The site to be covered on the DUF4494 domain-containing protein from Neptunitalea chrysea mixes methionines and aromatic rings with charged side chains, mostly on helices. A binder has to bury the oily groups without stranding the charges. All structures and binding outcomes here come from computation, and none is measured.

Target sequence: MAQFMFSQEEKDDKEIVKDAFVAYDGYVAKKDFENAANAIVPSFFESMPKDQYLKMMGEIYENPGMNITIHPAEDIVIGDIQEVGEMYYATITYSCMKDIEYHAKKGDSPEKSRTKLSTVKIFFKDTYGAENVMFNEEASQFEIKTSNEAYAVSSNKINWKFLAVDLDGMERIYGKILPEEYYTVPIVEE

Starting binder, an 89-residue minibinder: MDFGLREFRELLFLLRLIKRLARRLRRLIERKREDGDDDDDDRRIDRVYRVFLRVVAVIFASELGLYFLEEVLDIQYDASKRYEEYQRQ

In silico complex, binder last:
Amino acid sequence: MAQFMFSQEEKDDKEIVKDAFVAYDGYVAKKDFENAANAIVPSFFESMPKDQYLKMMGEIYENPGMNITIHPAEDIVIGDIQEVGEMYYATITYSCMKDIEYHAKKGDSPEKSRTKLSTVKIFFKDTYGAENVMFNEEASQFEIKTSNEAYAVSSNKINWKFLAVDLDGMERIYGKILPEEYYTVPIVEE
Amino acid sequence: MDFGLREFRELLFLLRLIKRLARRLRRLIERKREDGDDDDDDRRIDRVYRVFLRVVAVIFASELGLYFLEEVLDIQYDASKRYEEYQRQ
């Protein structure tokens, strides 16, 4: 009896996290970054002012060089809720689809535009994995699937805030790539 | 908590880095034209270009890299054209 009740309480807690995450993701998918920001861990904005965050997200997702469509998160899995100190944490894994239509920059020659598009194709496939990137010729757009993580944080297991930041790309690339001398060599030689 | 700020600062650094690498590449190629053929210059040019391409790849590894997409693509296009012309000399 007690073990069954404890297991049901954990399922209920995870459903609260999931419902809150779906609401947050819904704002992101609609590009409603002001309401999305209200669901972000407040301490994130101590390091990056909210106004700067909103400006950057607007410039990325309303960039005239690209038309980006964000699809709602799928395959959402809520990890076990862990208590650290007086706070609760859970990891969330999910998949995300994005469509990215690249628009030729005004003034570029047709050759320059084709080369830039080829460059983007190469780097997206290298970044996300070739199996996760399709270029749809009819729609002239990339269709990209990613496996993402977010972190949920709460003081009471009722009100959850999120931090969905893509760190894996940076760590993978730094871990493979640049001896310290490459960061500094151009500066020293000039 | 550090994740978003650290990533943004690193992308700004990487953008500055590709600009410096592109300028260095240009200067190395121009000096080689003026000073004649030297195998050490060729190795340095190739090394700078390889590092440049790796840094471009790092910028594109993040969704925040899209913030700089057109600027990076212009820089990469110009550098690649200069390197291709150098290789055909």

Each trial mutates the binder in the current lead and is compared with that lead. Mutations carry forward only when a trial improves on it.

Trial 1 changes Phe3 to Tyr and Tyr67 to Met. This binder is predicted to stick to the target better than the starting design, and it becomes the current lead. In helix 3, Met67 keeps the tyrosine's packing against target Met56, Glu59 and Ile60 but gives up a hydrogen bond to Glu59. A flexible thioether may suit this largely oily patch. Tyr3, in the N-terminal loop, grazes target Phe44 and Met56, where Phe3 made no lasting contact. Either mutation could account for the gain.

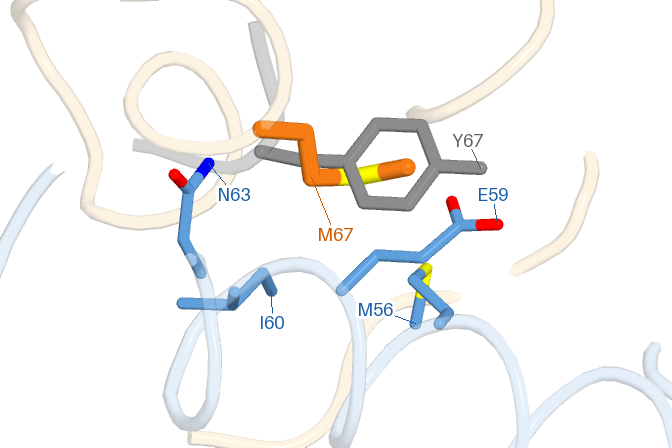
Tyr67 to Met by target Met56, Glu59 and Ile60, with the old side chain gray, the new one orange and target residues blue. Here and below, any dashes link polar atoms that lie close in one sampled model; the description keeps to bonds found in a majority of the models.

Trial 2 changes Gly4 to Ser, Phe13 to His and Ala61 to Lys. The result is tighter predicted binding, and all three mutations join the current lead. Gly4 only brushed target Phe44 and Met48, whereas Ser4 rests against target Ile173 and Tyr174, with a backbone hydrogen bond to the latter. His13 loses a faint contact, and Lys61 trades a backbone hydrogen bond to target Arg172 for light contact with Asp126 and Thr127. The binder repositions, bringing its Tyr3 onto target Ile60 and adding a backbone-to-backbone hydrogen bond between its Phe60 and target Thr127. Better seating of the N-terminal loop is a plausible contributor.

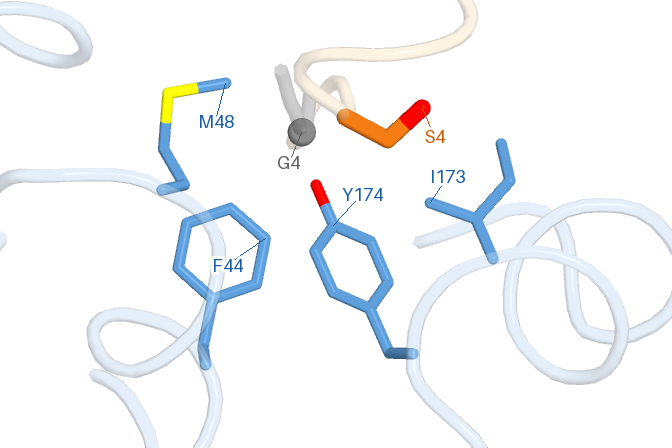
Gly4 to Ser, with target Phe44, Met48, Ile173 and Tyr174.

In trial 3, Ala57 to Val, Glu63 to Ser and Leu66 to Asn leave a far weaker predicted binder. Glu63, in helix 3, hydrogen-bonds to target Tyr61 and Tyr128 and forms a salt bridge with Lys98. Serine, short and uncharged, keeps none of this. Asn66 sets a polar amide against target Phe124, where leucine lay. The pose moves, and Val57's new packing on target Phe123 evidently cannot compensate.

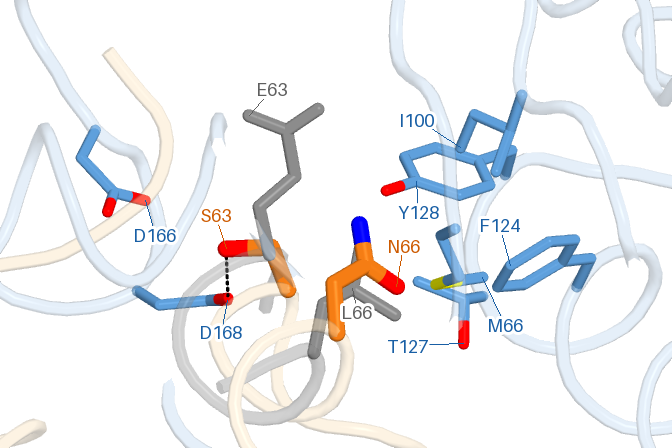
Glu63 to Ser and Leu66 to Asn, near target Phe124 and Tyr128.

Trial 4 brings Arg6 to His, Glu63 to Leu and Lys81 to Trp. The modelled interface is far worse than the current lead's. Leu63 cannot hydrogen-bond or pair with a charge, and it only skims the two target tyrosines. His6 loses arginine's packing on target Ile173, and Trp81 loses the salt bridge to target Glu111. All three losses may contribute.

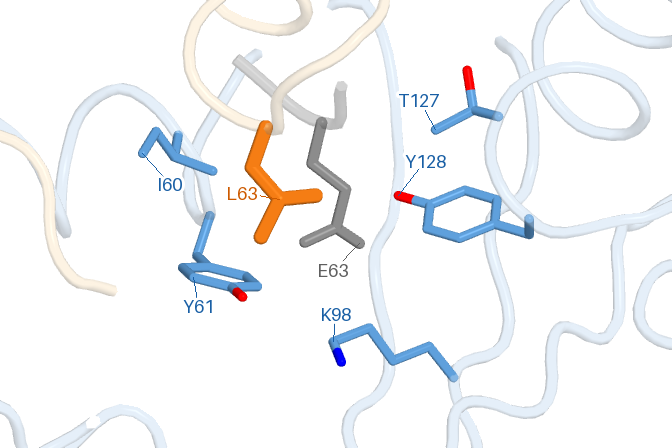
Glu63 to Leu, with target Tyr61, Lys98 and Tyr128.

Trial 5 changes Leu5 to Arg, Lys61 to Arg and Ser62 to Gln. This binder is predicted to hold the target less well than the current lead. Leu5, in helix 1, lies against target Met48 and Pro49, while the charged Arg5 makes only glancing contact. Positions 61 and 62 contribute little before or after. Binder Leu69 also leaves target Val120 and Phe123, so the cost may be spread across the interface.

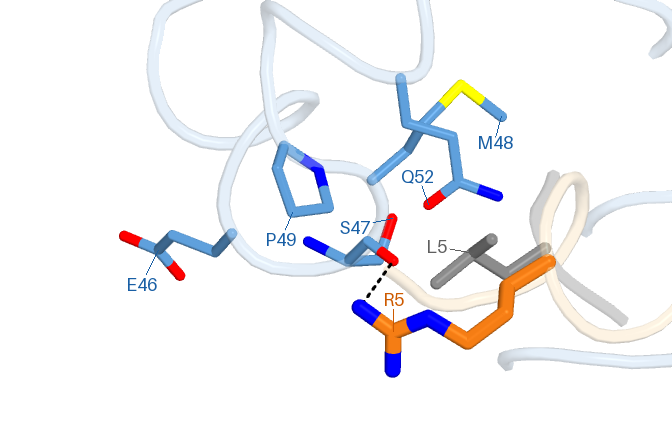
Leu5 to Arg, near target Ser47, Met48 and Pro49.

In trial 6, Phe8 to Leu, Leu73 to Pro and Asp74 to Glu produce much weaker predicted binding. Leu73 nestles among target Tyr102, Lys116, Thr119, Val120 and Phe123. Proline reaches only Lys116 and Val120 and, lacking a backbone NH, probably distorts helix 3. Glu74 keeps salt bridges to target Lys112 and Lys116 but loses the one to Lys105. Leu8 still meets target Met56.

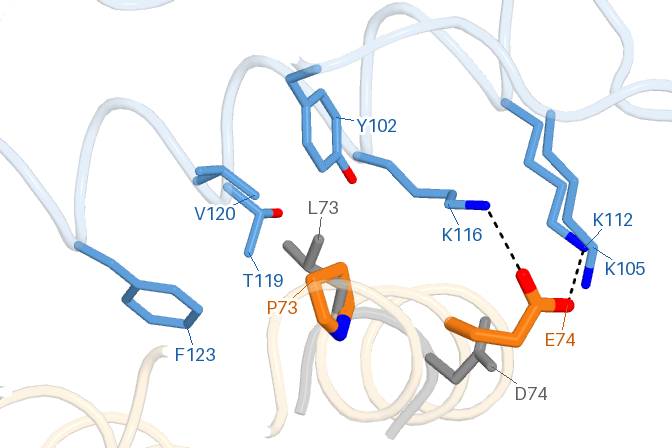
Leu73 to Pro and Asp74 to Glu, with target Tyr102, Lys105, Lys116 and Val120.

In trial 7, Arg6 to Lys and Glu10 to Ile leave a weaker predicted binder. Lysine preserves the charge but not the packing on target Ile173, hinting that arginine's shape matters. Ile10, replacing a residue with no stable contact, just brushes target Met170 and Tyr183. Farther away, binder Leu69 and Val72 come off target Phe123.

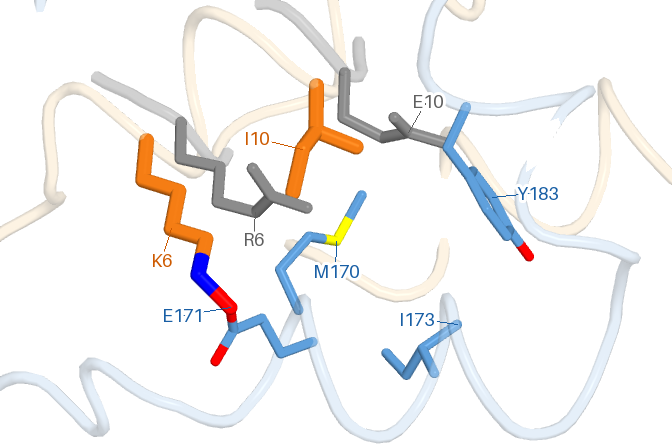
Arg6 to Lys and Glu10 to Ile, with target Met170, Ile173 and Tyr183.

Trial 8 combines Lys61 to Glu, Leu69 to Asp and Glu70 to Asp. The predicted interface is far worse, and no reliable placement of the binder emerges, so only the old contacts offer clues. Leu69 sits against target Met66, Val120 and Phe123, where burying a carboxylate should be costly. The shorter Asp70 may miss Glu70's target partners, Tyr102 and Lys116, while Glu61 would bring a like charge near target Asp126.

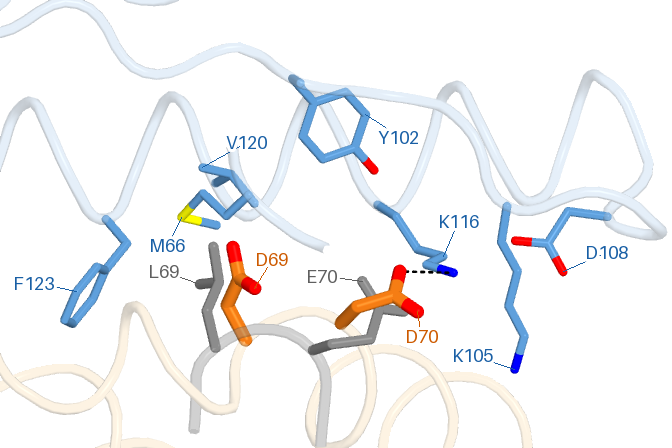
Leu69 to Asp and Glu70 to Asp, with target Met66, Tyr102, Lys116 and Phe123.

Trial 9 changes Leu64 to Lys, Leu66 to Ile and Leu73 to Tyr. This binder is predicted to stick far less well than the current lead, and its position on the target is uncertain. Tyrosine may be too bulky for the space Leu73 fills. Lys64 would also put a charge near target Met56 and Ile60, and the beta-branched Ile66 may fit differently against target Phe124.

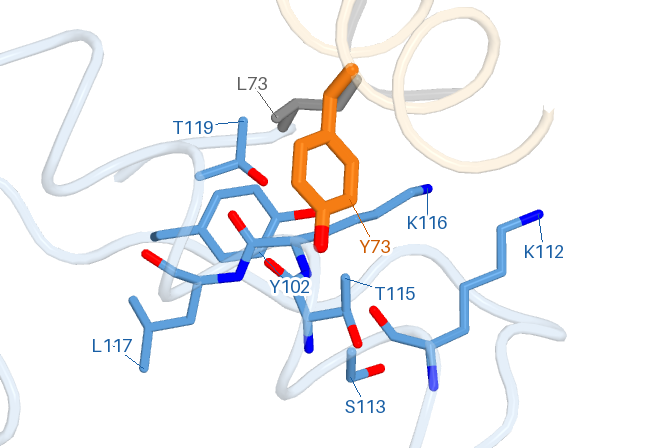
Leu73 to Tyr, with the variant laid onto the earlier design's pose near target Tyr102, Lys116 and Thr119.

In trial 10, Phe60 to Leu, Glu63 to Gln and Tyr77 to Phe give much weaker predicted binding. Leu60, in helix 2, still meets target Phe123, but the backbone hydrogen bonds to Thr127 disappear as the pose shifts. Neutral Gln63 bonds to target Tyr61 but loses Tyr128 and Lys98. Without its hydroxyl, Phe77 cannot bond to target Glu111. These conservative mutations all appear to cost polar contacts.

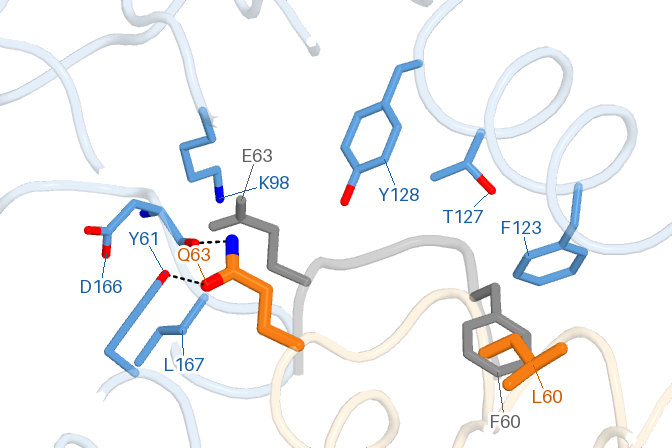
Phe60 to Leu and Glu63 to Gln, with target Tyr61, Lys98, Phe123 and Thr127.

In trial 11, Ala57 to Val and Lys81 to Tyr leave a weaker predicted binder. Val57 adds only a slight touch on target Phe123, while binder Leu69 and Val72 lose that ring, perhaps through crowding. Tyr81, like tryptophan earlier, gives up the salt bridge to target Glu111 and finds no substitute.

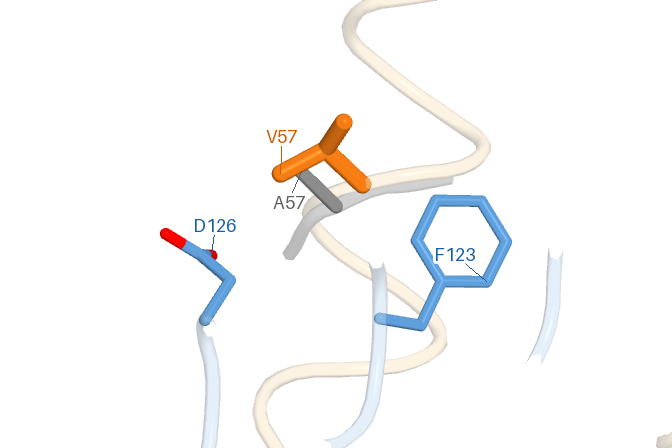
Ala57 to Val, beside target Phe123 and Asp126.

Trial 12 changes Asp2 to Phe and Leu5 to Gln. The modelled interface is about as good as the current lead's, so the lead stays. Asp2 lies against target Phe44 and Val165 and hydrogen-bonds to the backbone of Ala164. Phe2 exchanges those bonds for broad packing that includes target Tyr24, Ile40, Phe44, Phe162 and Leu163. Gln5 swaps leucine's packing for a hydrogen bond to target Gln52. The two exchanges may each be neutral, or they may cancel.

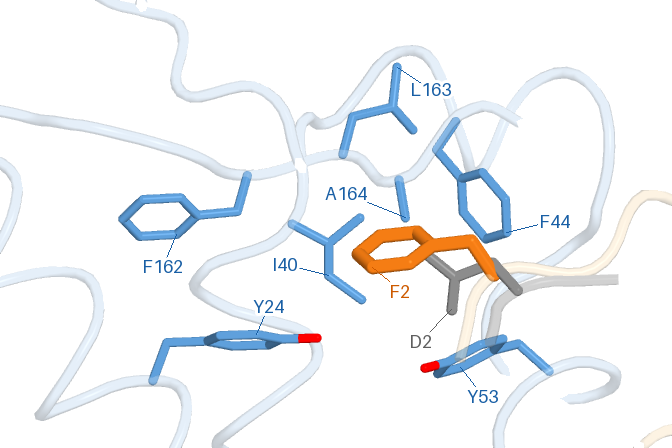
Asp2 to Phe, among target Tyr24, Ile40, Phe44 and Phe162.

Trial 13 combines Asp2 to Phe, Glu70 to Tyr and Tyr77 to Asp. This binder is predicted to stick far less well than the current lead. Phe2 packs much as in trial 12, which points toward the helix 3 mutations. Tyr70 finds the backbone of target His103 but loses the Tyr102 hydrogen bond and Lys116 salt bridge. Asp77 hardly reaches target Lys112 and Thr115, and it replaces the hydrogen-bond donor to Glu111 with a like charge.

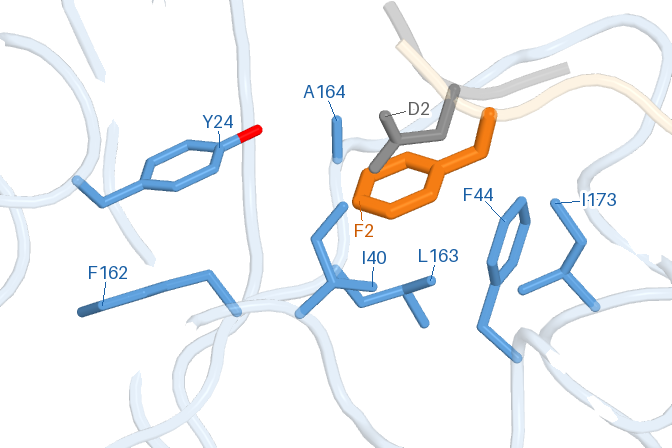
Asp2 to Phe, with target Ile40, Phe44, Phe162 and Leu163.

In trial 14, Leu5 to Ser, Arg6 to Ile and Tyr77 to Trp produce weaker predicted binding. Trp77 still covers target Glu111, Lys112 and Thr115, but without the hydrogen bond. Neither Ser5 nor Ile6 holds on to the target, and binder Met1 and Asp2 lose contacts too, suggesting a loosened N-terminus.

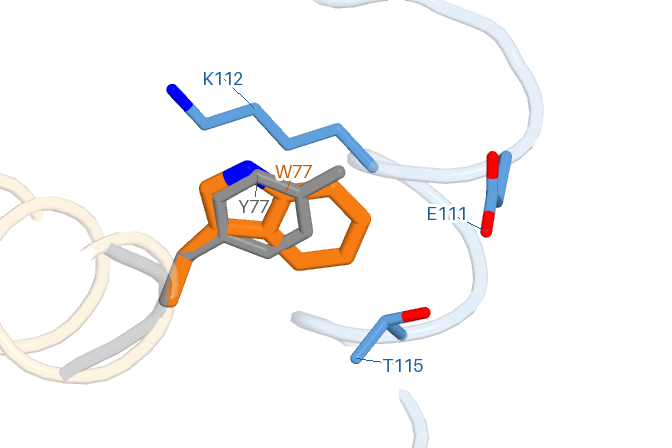
Tyr77 to Trp by target Glu111, Lys112 and Thr115, with the old binder laid onto the new pose.

In trial 15, Phe8 to Gly and Met67 to Leu leave a weaker predicted binder. Both original side chains cover target Met56. Glycine has no side chain to offer, and Leu67 reaches only target Glu59 and Ile60. The pose shifts, and uncovering Met56 is a plausible cost.

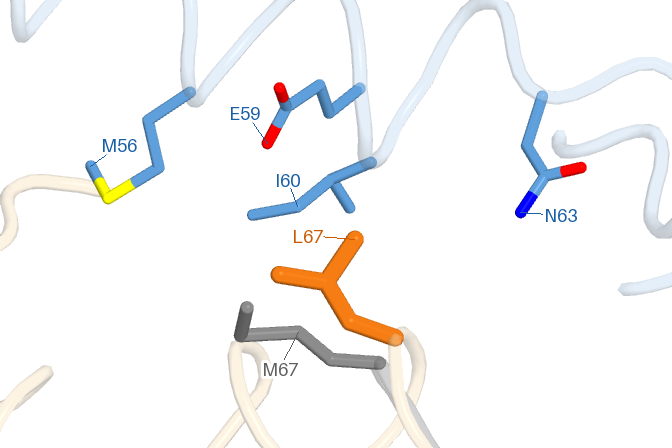
Met67 to Leu, with target Met56, Glu59 and Ile60.

Trial 16 changes Tyr3 to Ile and Phe60 to Leu. The predicted interface is far worse than the current lead's. Ile3 lies against target Met48 and Met56 instead of Ile60, and binder Asp2 loses its bonds to target Ala164. As in trial 10, Leu60 keeps target Phe123 but loses the bonds to Thr127, suggesting that the phenyl ring helps position the backbone.

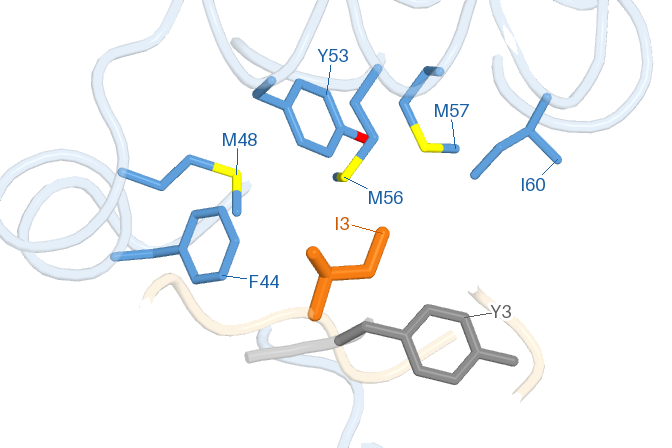
Tyr3 to Ile, with target Met48, Met56 and Ile60.

The best design is the lead from trial 2, carrying Tyr3, Ser4, His13, Lys61 and Met67. It is predicted to bind far better than the start, with a confidently modelled interface.

Final binder: MDYSLREFRELLHLLRLIKRLARRLRRLIERKREDGDDDDDDRRIDRVYRVFLRVVAVIFKSELGLMFLEEVLDIQYDASKRYEEYQRQ

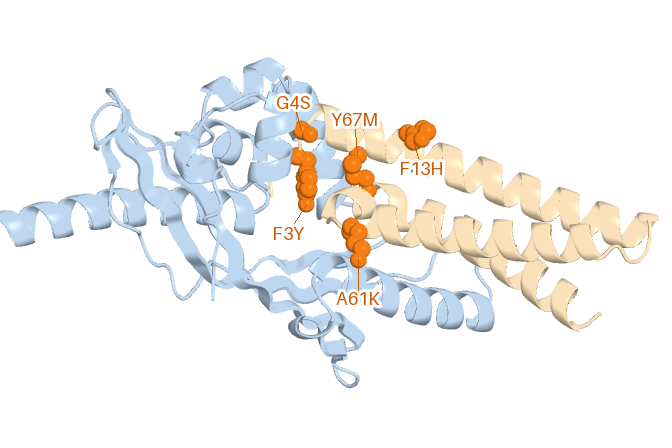
The final complex, target pale blue and binder pale orange, with side chains that differ from the start as orange spheres.

Because the mutations come in groups, preferences at single positions are inferences. The predictions favor a binder whose helix 3 lays leucines at 66, 69 and 73 on the target surface around Val120, Phe123 and Phe124, with binder Phe60 beside them. Target Met56 and Ile60 are well covered by binder Tyr3, Phe8 and Met67, and target Ile173 by binder Ser4 and Arg6.

The favored polar groups have specific partners: binder Glu63 for target Tyr61, Lys98 and Tyr128, binder Glu70 and Asp74 for the target's lysine cluster, and binder Tyr77 and Lys81 for target Glu111. Binder positions 2 and 5 tolerate Phe and Gln together. The predictions argue against charge in the oily patches, proline or extra bulk at binder position 73, and removing the carboxylate at 63 or the hydroxyl at 77.